Researcher: The target is a toxin from Methylococcaceae, possibly one domain of it. The site combines its N-terminal segment with neighbouring helices, and the binder is a nanobody.

Target sequence: MQPYVLTQLAANDLKDIARYTLGQWGKKQSLQYANLLEKRFQEIADSTVISRSFSNLYPQIRVTHCEHHYIFYVHDEGERPCILAVLHERMDLVSRLPDRLG

Starting nanobody: QVQLQESGGGLVQAGGSLRLSCAASGTKYAFYYMGWYRQAPGKERELVASINVFGFTKYADSVKGRFTISRDNAKNTVYLQMNSLKPEDTAVYYCAVARSRTSIPNLSNLYWGQGTQVTVSS

Structure prediction before any mutation:
Amino acid sequence: MQPYVLTQLAANDLKDIARYTLGQWGKKQSLQYANLLEKRFQEIADSTVISRSFSNLYPQIRVTHCEHHYIFYVHDEGERPCILAVLHERMDLVSRLPDRLG
Amino acid sequence: QVQLQESGGGLVQAGGSLRLSCAASGTKYAFYYMGWYRQAPGKERELVASINVFGFTKYADSVKGRFTISRDNAKNTVYLQMNSLKPEDTAVYYCAVARSRTSIPNLSNLYWGQGTQVTVSS
């Protein structure tokens, strides 16, 4: 069984992060960063992360931090968590996230 | 239920090119892993190329520099551009996908396409 699922938009966020980190730090560091994000996704699935509600408008959306990115997800009881977005901490999260919610 | 549809195979002369495509349907979620495997008659299925959700790739030594894997996450589709084809590339090519990293190296945990024949004549 897969421990979590990714939306296509979240998958594109991960691709963009790897492209950016590869350009800034080279392949070894980019891979290490990707591994840290994957580890945090596993922790989300294990319910061992420290997270918060994103806003009153989207009460089911949880947010946790990993390195320089926020990970946005939903984790309904009894379900696999669904990763909705992985956005840089310096982005305007309020303006960016509604495009992902549909 | 995930369904995979390969296309782009066929007969080509040595030195030629083909582009394989594999579109996944039956899910709204992306795959962590997408890859191409091949199997020639009487041989075991072998990895040709793989790409993960971050875009990191792996290639079999026999195809490095000639084949390029890519993916389109919005379409849940993986591609294999095959250039400078050789007769030894003749095989059935299979698309394979996995939803998580922990499924990859166990071939029994992958979703498989039905395969597309690639034949390279000399």

How do they meet?

Modeller: Every structure and binding effect here is a model's prediction, with no assay behind it. Numbering is sequential along each chain, not by antibody convention. In CDR1, Y29 rests on target V5, L6 and C82, while A30 makes a backbone hydrogen bond with target L6. In CDR2, V53, F54 and F56 cover a largely hydrophobic patch including target A11, L14, A18, L31, A34 and L37. CDR3 reaches target Q2 and N35. Each variant is compared with the parent, the best design so far.

Researcher: Verdict on S100T/S103R?

Modeller: Predicted to be strongly detrimental. In the parent, S100 lies against target Q2 and S103 has no steady contact. The variant cannot be placed with confidence, so its contacts offer no explanation.

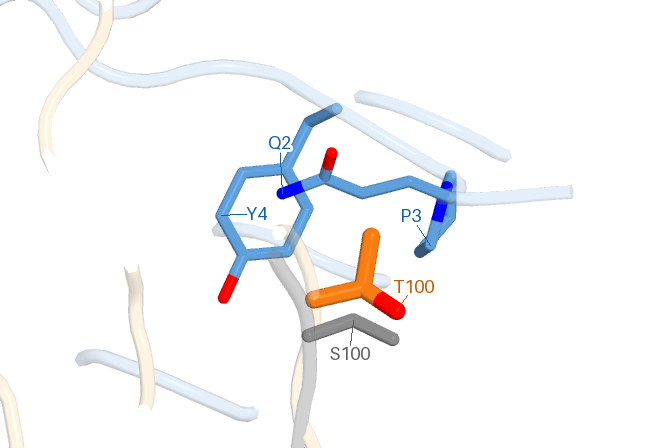
S100T on the parent's pose near target Q2, P3 and Y4, with the old side chain gray, the new one orange and target residues blue. In every panel, a dashed line is a polar contact in that particular model; the text goes by what most predictions agree on, which may be fewer bonds.

Researcher: Is Y29F/S100N beneficial, detrimental or neutral?

Modeller: Detrimental, by a wide predicted margin. Y29F keeps the ring that covers target V5, L6 and C82 but removes its hydroxyl, while S100N puts an amide beside target Q2. No reliable pose emerges, and either substitution could be responsible.

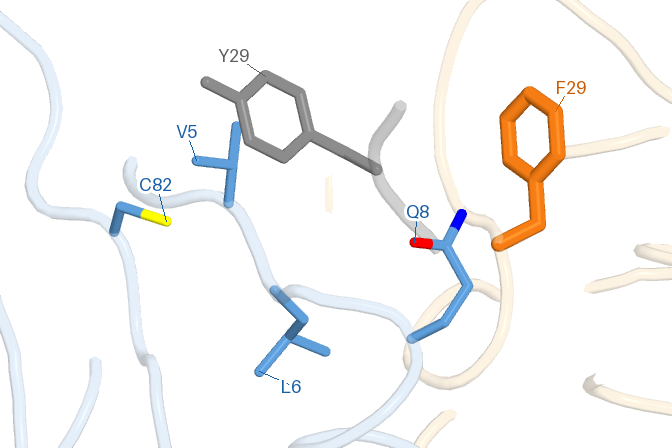
Y29F on the parent's pose, with target V5, L6, Q8 and C82.

Researcher: Up, down or flat: how does A30E/F54P affect binding?

Modeller: Far down, in the prediction. The parent's A30 bonds to the backbone of target L6, and F54 fits among target L14, A18, A34 and L37. The variant's placement is uncertain. Glutamate adds charge near a nonpolar surface, and proline removes the aromatic ring and may distort CDR2.

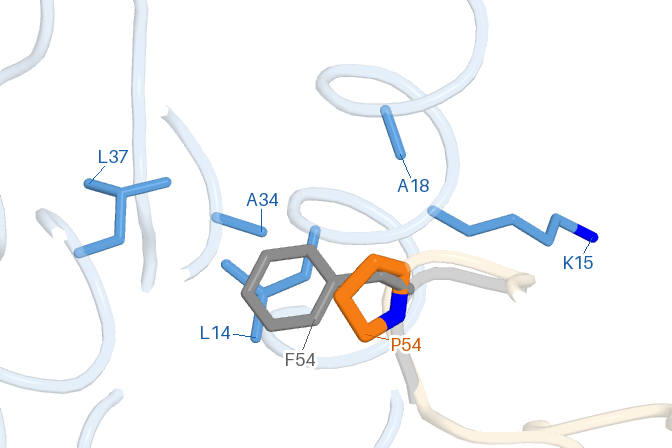
F54P on the parent's pose, with target L14, A18, A34 and L37.

Researcher: Verdict on Y29R/R99K?

Modeller: Strongly detrimental, as modelled, with no dependable pose. Arginine may suit Y29's nonpolar contact with target V5, L6 and C82 poorly. Lysine keeps a positive charge where R99 already sits close to target R80.

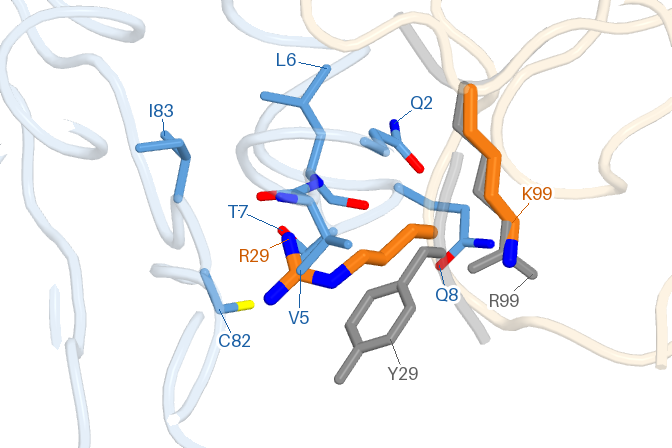
Y29R/R99K on the parent's pose, with target Q2, V5, L6 and C82.

Researcher: Which label fits K28S/Y32I?

Modeller: Detrimental, with a large predicted loss. Binder K28 bonds to target Q8 through its backbone, and Y32 only grazes target E38. Those modest contacts don't explain why the variant lacks a convincing pose.

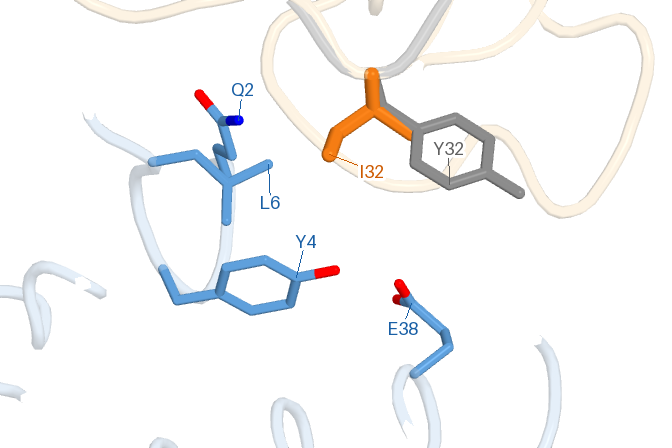
Y32I on the parent's pose, with target Q2, Y4, L6 and E38.

Researcher: Up, down or flat for K28I/R99Y?

Modeller: Predicted binding goes far up, and this becomes the parent. Y99 keeps the backbone hydrogen bond to target Q2 and now also lies against target V5 and R80. Replacing a positive charge near R80 with a neutral ring plausibly trades repulsion for packing. I28 loses its position's bond to target Q8, but framework N76 gains one. Binder A30 also gains contact with target Q8, and S100 with target P3, while N73 leaves target A11. Neither substitution can be credited alone.

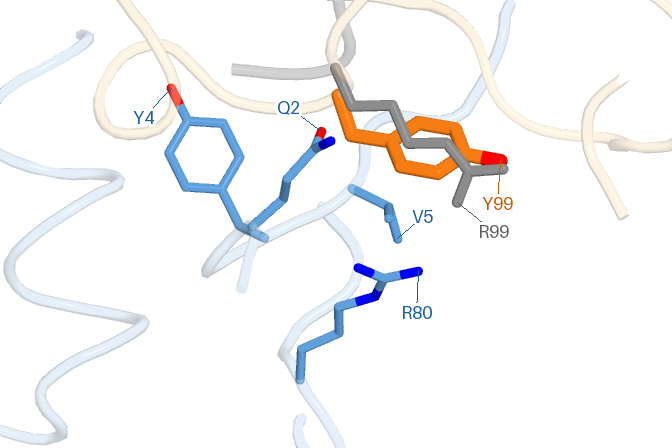
R99Y with target Q2, Y4, V5 and R80.

Researcher: Verdict on Y29K/V53I?

Modeller: Predicted to be very detrimental. Lysine replaces the ring over target V5, L6 and C82, and isoleucine enlarges a valine nestled against target L6, A11 and L14. Misplaced charge or crowding could matter, but there is no trustworthy pose to show either.

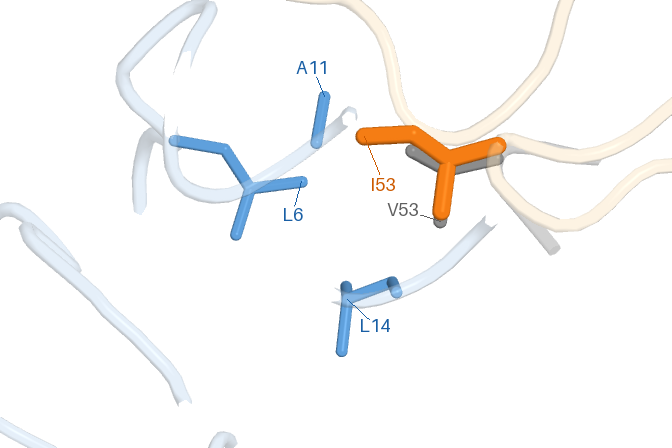
V53I on the parent's pose, with target L6, A11 and L14.

Researcher: Choose a label for Y29I/F54A.

Modeller: Detrimental, heavily so in the model, and its placement is unresolved. Two aromatic rings go, one from the target's V5 and L6 surface and one from its helical patch around L14 and L37. The smaller replacements, though hydrophobic, probably cover too little.

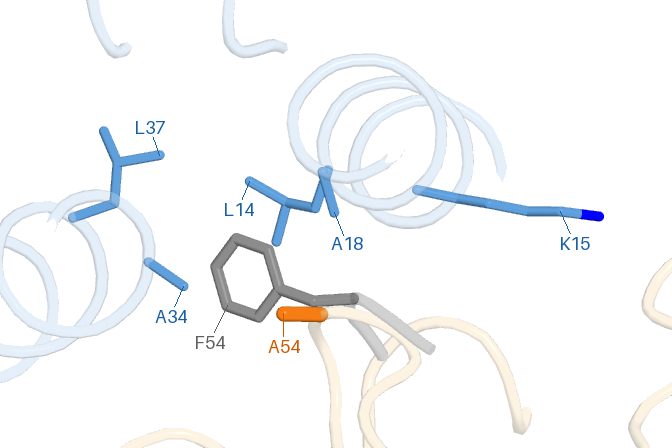
F54A on the parent's pose, with target L14, A18, A34 and L37.

Researcher: Does Y32N/F56W move binding up, down or neither?

Modeller: Sharply down, by prediction. In this parent, Y32 leans on target E38, and F56 on target S30 and L31. Asparagine may be too short, or tryptophan too bulky, though the variant gives no firm pose to judge from.

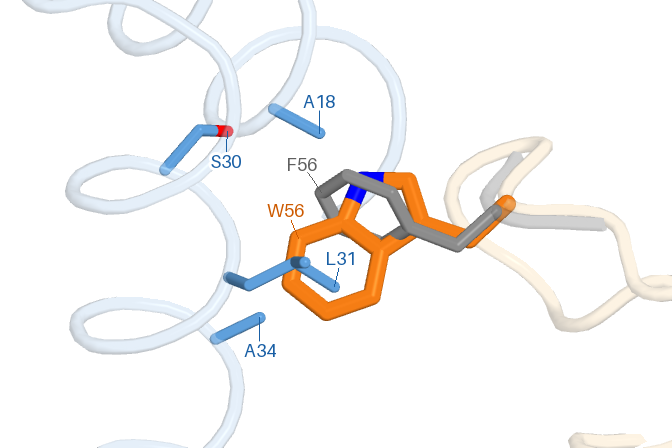
F56W on the parent's pose, with target A18, S30, L31 and A34.

Researcher: Verdict on A98L/N109Y?

Modeller: Expected to be strongly detrimental. Both parent residues adjoin target Q2, A98 lightly and N109 through a backbone hydrogen bond. Larger side chains might crowd that corner or reshape CDR3, but the variant cannot be positioned reliably.

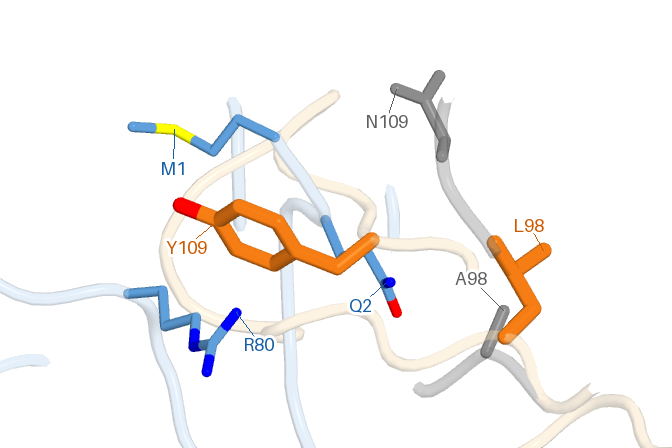
A98L/N109Y on the parent's pose, with target M1, Q2 and R80.

Researcher: Beneficial, detrimental or neutral for Y99R/N109G?

Modeller: Detrimental, with a large computed drop. Arginine again brings like charge close to target R80, Y99's packing disappears, and both positions lose their bonds to target Q2. Binder N73 gains contact with target A11, but Y29, N76 and S100 lose contacts with target L6, Q8 and P3, respectively. This fits the repulsion idea, although glycine could also loosen CDR3.

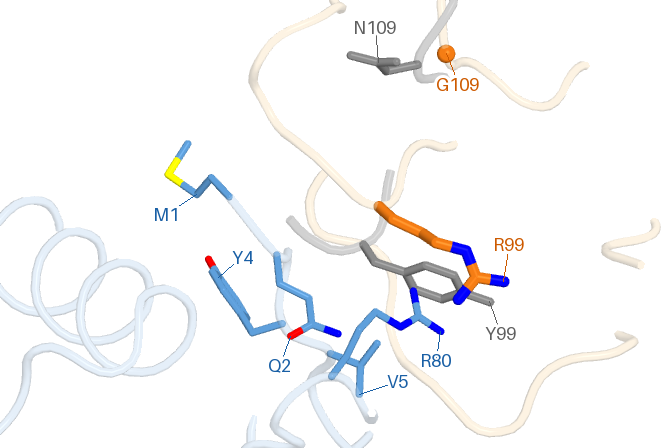
Y99R/N109G with target Q2, V5 and R80.

Researcher: Up, down or flat for T102E/S103R?

Modeller: Up, in the prediction, and this variant is the new parent. Previously T102 lay against target P3 and Q42, and S103 against target Q2. Now R103 contacts target Q42 and forms a salt bridge with target D46, while E102 just brushes target M1 and Q2. Binder Y32 loses its packing against target E38. The charge pair is a plausible source of the gain, though it isn't isolated. S103R also appeared in the unfavorable S100T/S103R, so its context probably matters.

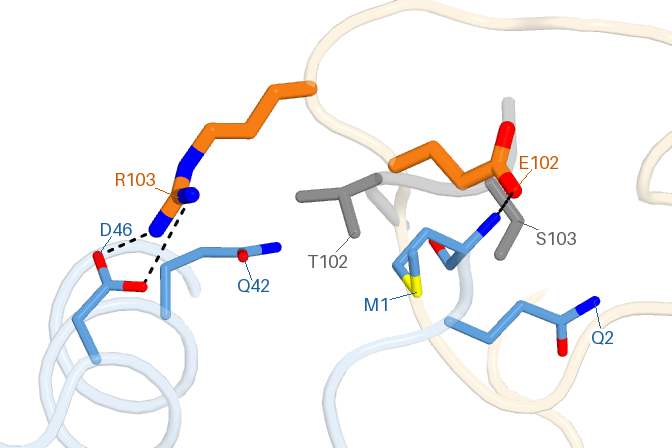
T102E/S103R with target M1, Q2, Q42 and D46, the old binder laid onto the new pose.

Researcher: Verdict on S100Y/R101N?

Modeller: Strongly detrimental, as predicted. Y100 still meets target P3 but loses serine's packing and hydrogen bond with target Y4. N101 keeps none of arginine's contacts with target N35, E38 and Q42. The pose shifts and binder R103 loses its salt bridge, suggesting that these CDR3 contacts depend on one another.

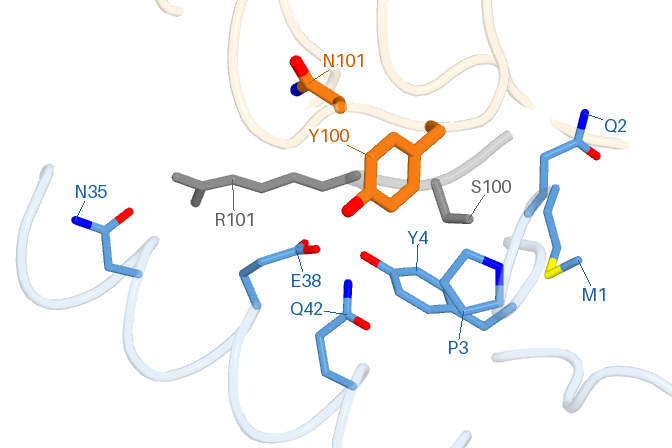
S100Y/R101N with target P3, Y4, N35, E38 and Q42.

Researcher: Which label for I28G/N109I?

Modeller: Detrimental, by a large modelled margin. The light touch of I28 on target Q8 and the backbone bond from N109 to target Q2 both vanish. The pose moves, separating binder R101 from target N35 and R103 from target Q42. The replaced residues may help hold their loops in shape.

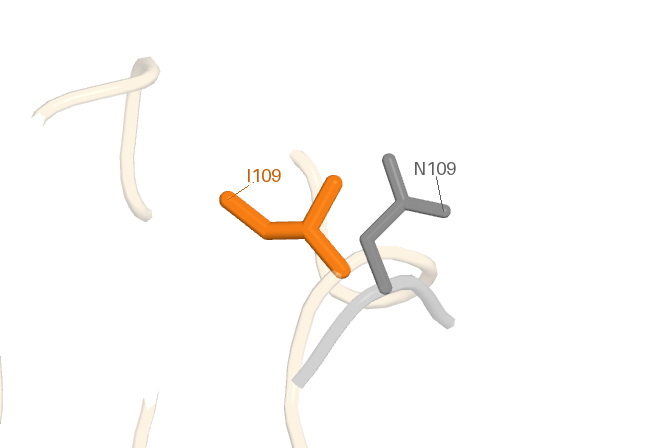
N109I, with the old binder laid onto the new pose and no target residue near enough to draw.

Researcher: Which way does Y99T/E102D move binding?

Modeller: Far down, the model predicts. T99 retains the backbone bond to target Q2 but no longer reaches target V5, and D102 has no steady contact. Binder Y32 and N73 gain bonds to target E38 and A11, yet Y29 loses target L6 and Q8, and N76 also loses Q8. Simply being uncharged at position 99 may not suffice, although E102D clouds that inference.

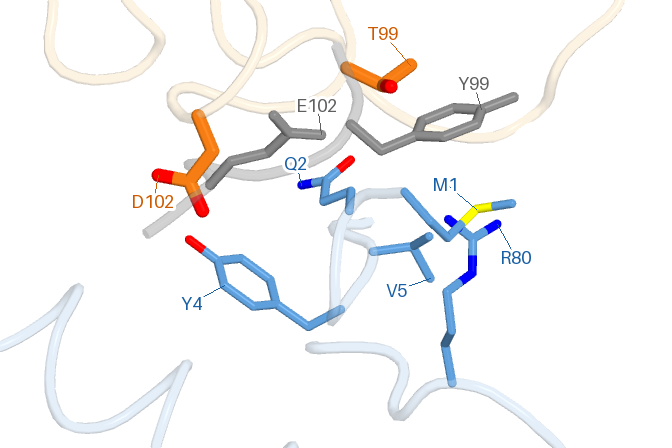
Y99T/E102D with target M1, Q2, V5 and R80.

Researcher: Verdict on V53W/S100I?

Modeller: Predicted to be severely detrimental, with no credible pose. Binder V53 fits against target L6, A11 and L14, where tryptophan may be too large. Binder S100 bonds to the backbone of target Y4, which isoleucine's side chain cannot do.

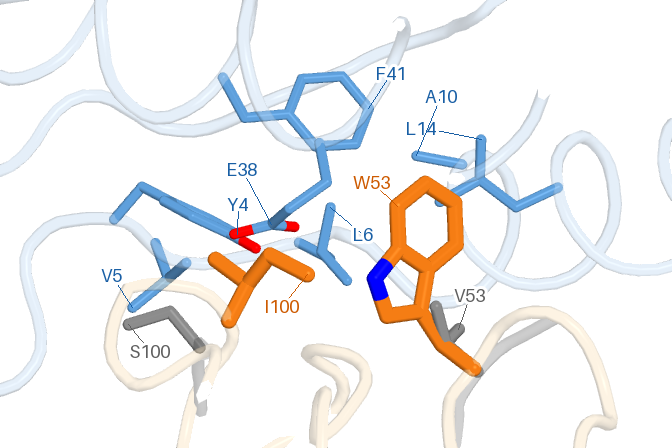
V53W/S100I on the parent's pose, with target Y4, L6, L14 and E38.

Researcher: Choose one label for F54I/R103Q.

Modeller: Detrimental, and the predicted loss is large. Glutamine gives up R103's salt bridge to target D46 and its contact with target Q42. The nanobody adopts a different pose, with I54 away from the helical patch and against a surface including target Y58, I61 and V74. New contacts alone are no sign of improvement.

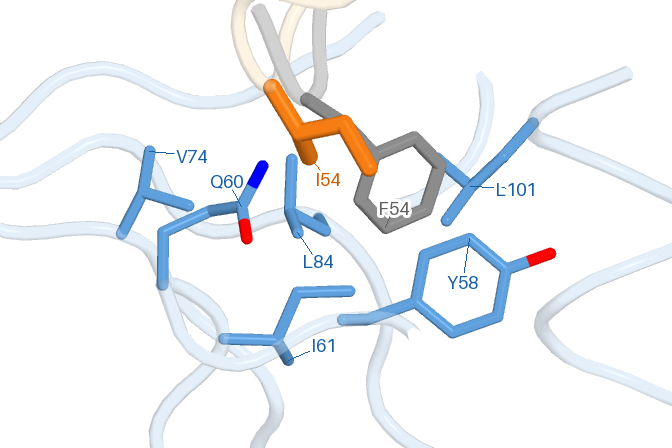
F54I with target Y58, Q60, I61 and V74, the old binder laid onto the new pose.

Researcher: Up, down or flat for Y32N/E102V?

Modeller: Steeply down, as computed. In the parent, Y32 only skims target Y4, L6 and E38, as E102 does target M1 and Q2. The variant sits differently, with N32 bonding to the backbone of target L101 and V102 lacking a steady partner. The faint original contacts don't explain so large a change.

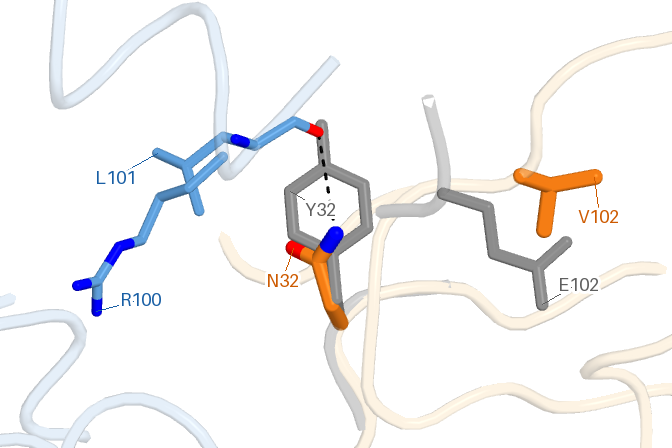
Y32N/E102V with target R100 and L101, the old binder laid onto the new pose.

Researcher: Verdict on I28M/Y111F?

Modeller: Strongly detrimental in the prediction. Binder I28 and Y111 make only glancing contact with target Q8 and Q2, respectively. Both substitutions are conservative, yet no reliable pose emerges, and the contacts give no reason.

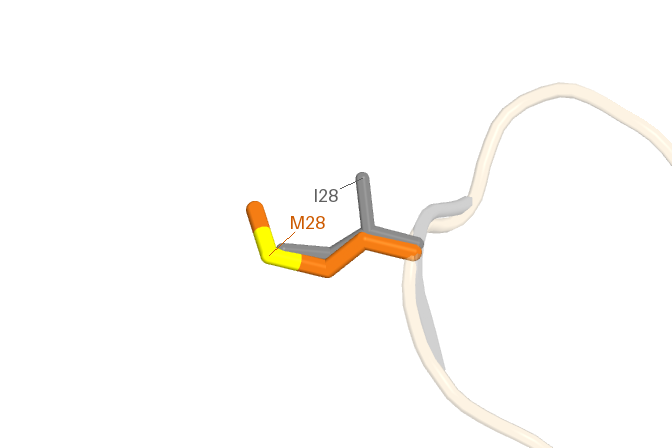
I28M on the parent's pose, with no target residue near enough to draw.

Researcher: Which design is best overall?

Modeller: The one carrying K28I/R99Y/T102E/S103R. It is predicted to bind far better than the start, with a confidently modelled interface.

Final nanobody: QVQLQESGGGLVQAGGSLRLSCAASGTIYAFYYMGWYRQAPGKERELVASINVFGFTKYADSVKGRFTISRDNAKNTVYLQMNSLKPEDTAVYYCAVAYSRERIPNLSNLYWGQGTQVTVSS

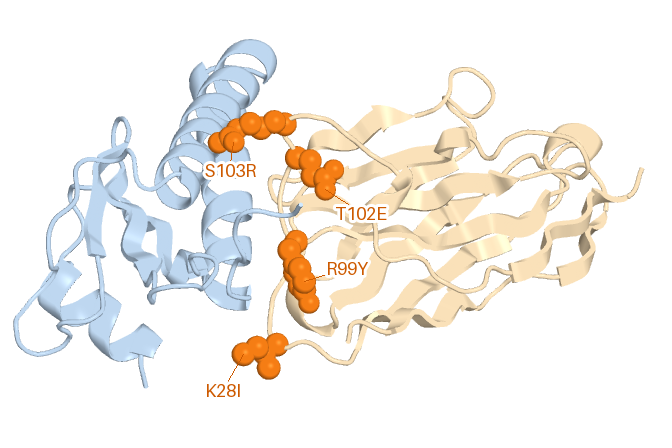
The final complex, with the target pale blue, the binder pale orange and side chains that differ from the start as orange spheres.

Researcher: What does this target want from a binder?

Modeller: The predictions favor a hydrophobic centre flanked by polar contacts, though paired substitutions make each position's preference an inference. They favor tyrosine at binder 29 over target V5, L6 and C82, compact valine at 53, and phenylalanines at 54 and 56 against the helices. Binder A30, N73 and N76 add hydrogen bonds to target L6, N12 and Q8.

In CDR3, they favor a neutral aromatic at 99 beside target V5, small polar serine at 100 for the backbone of target Y4, and N109 beside target Q2. Long, positive arginines suit 101, near target N35 and E38, and 103, opposite target D46.

They argue against positive charge at 29 or 99, losing the aromatic ring at 54, and extra bulk at 53 or 100. Even lightly contacting Y32 is best kept, since every variant replacing it is predicted to bind far worse.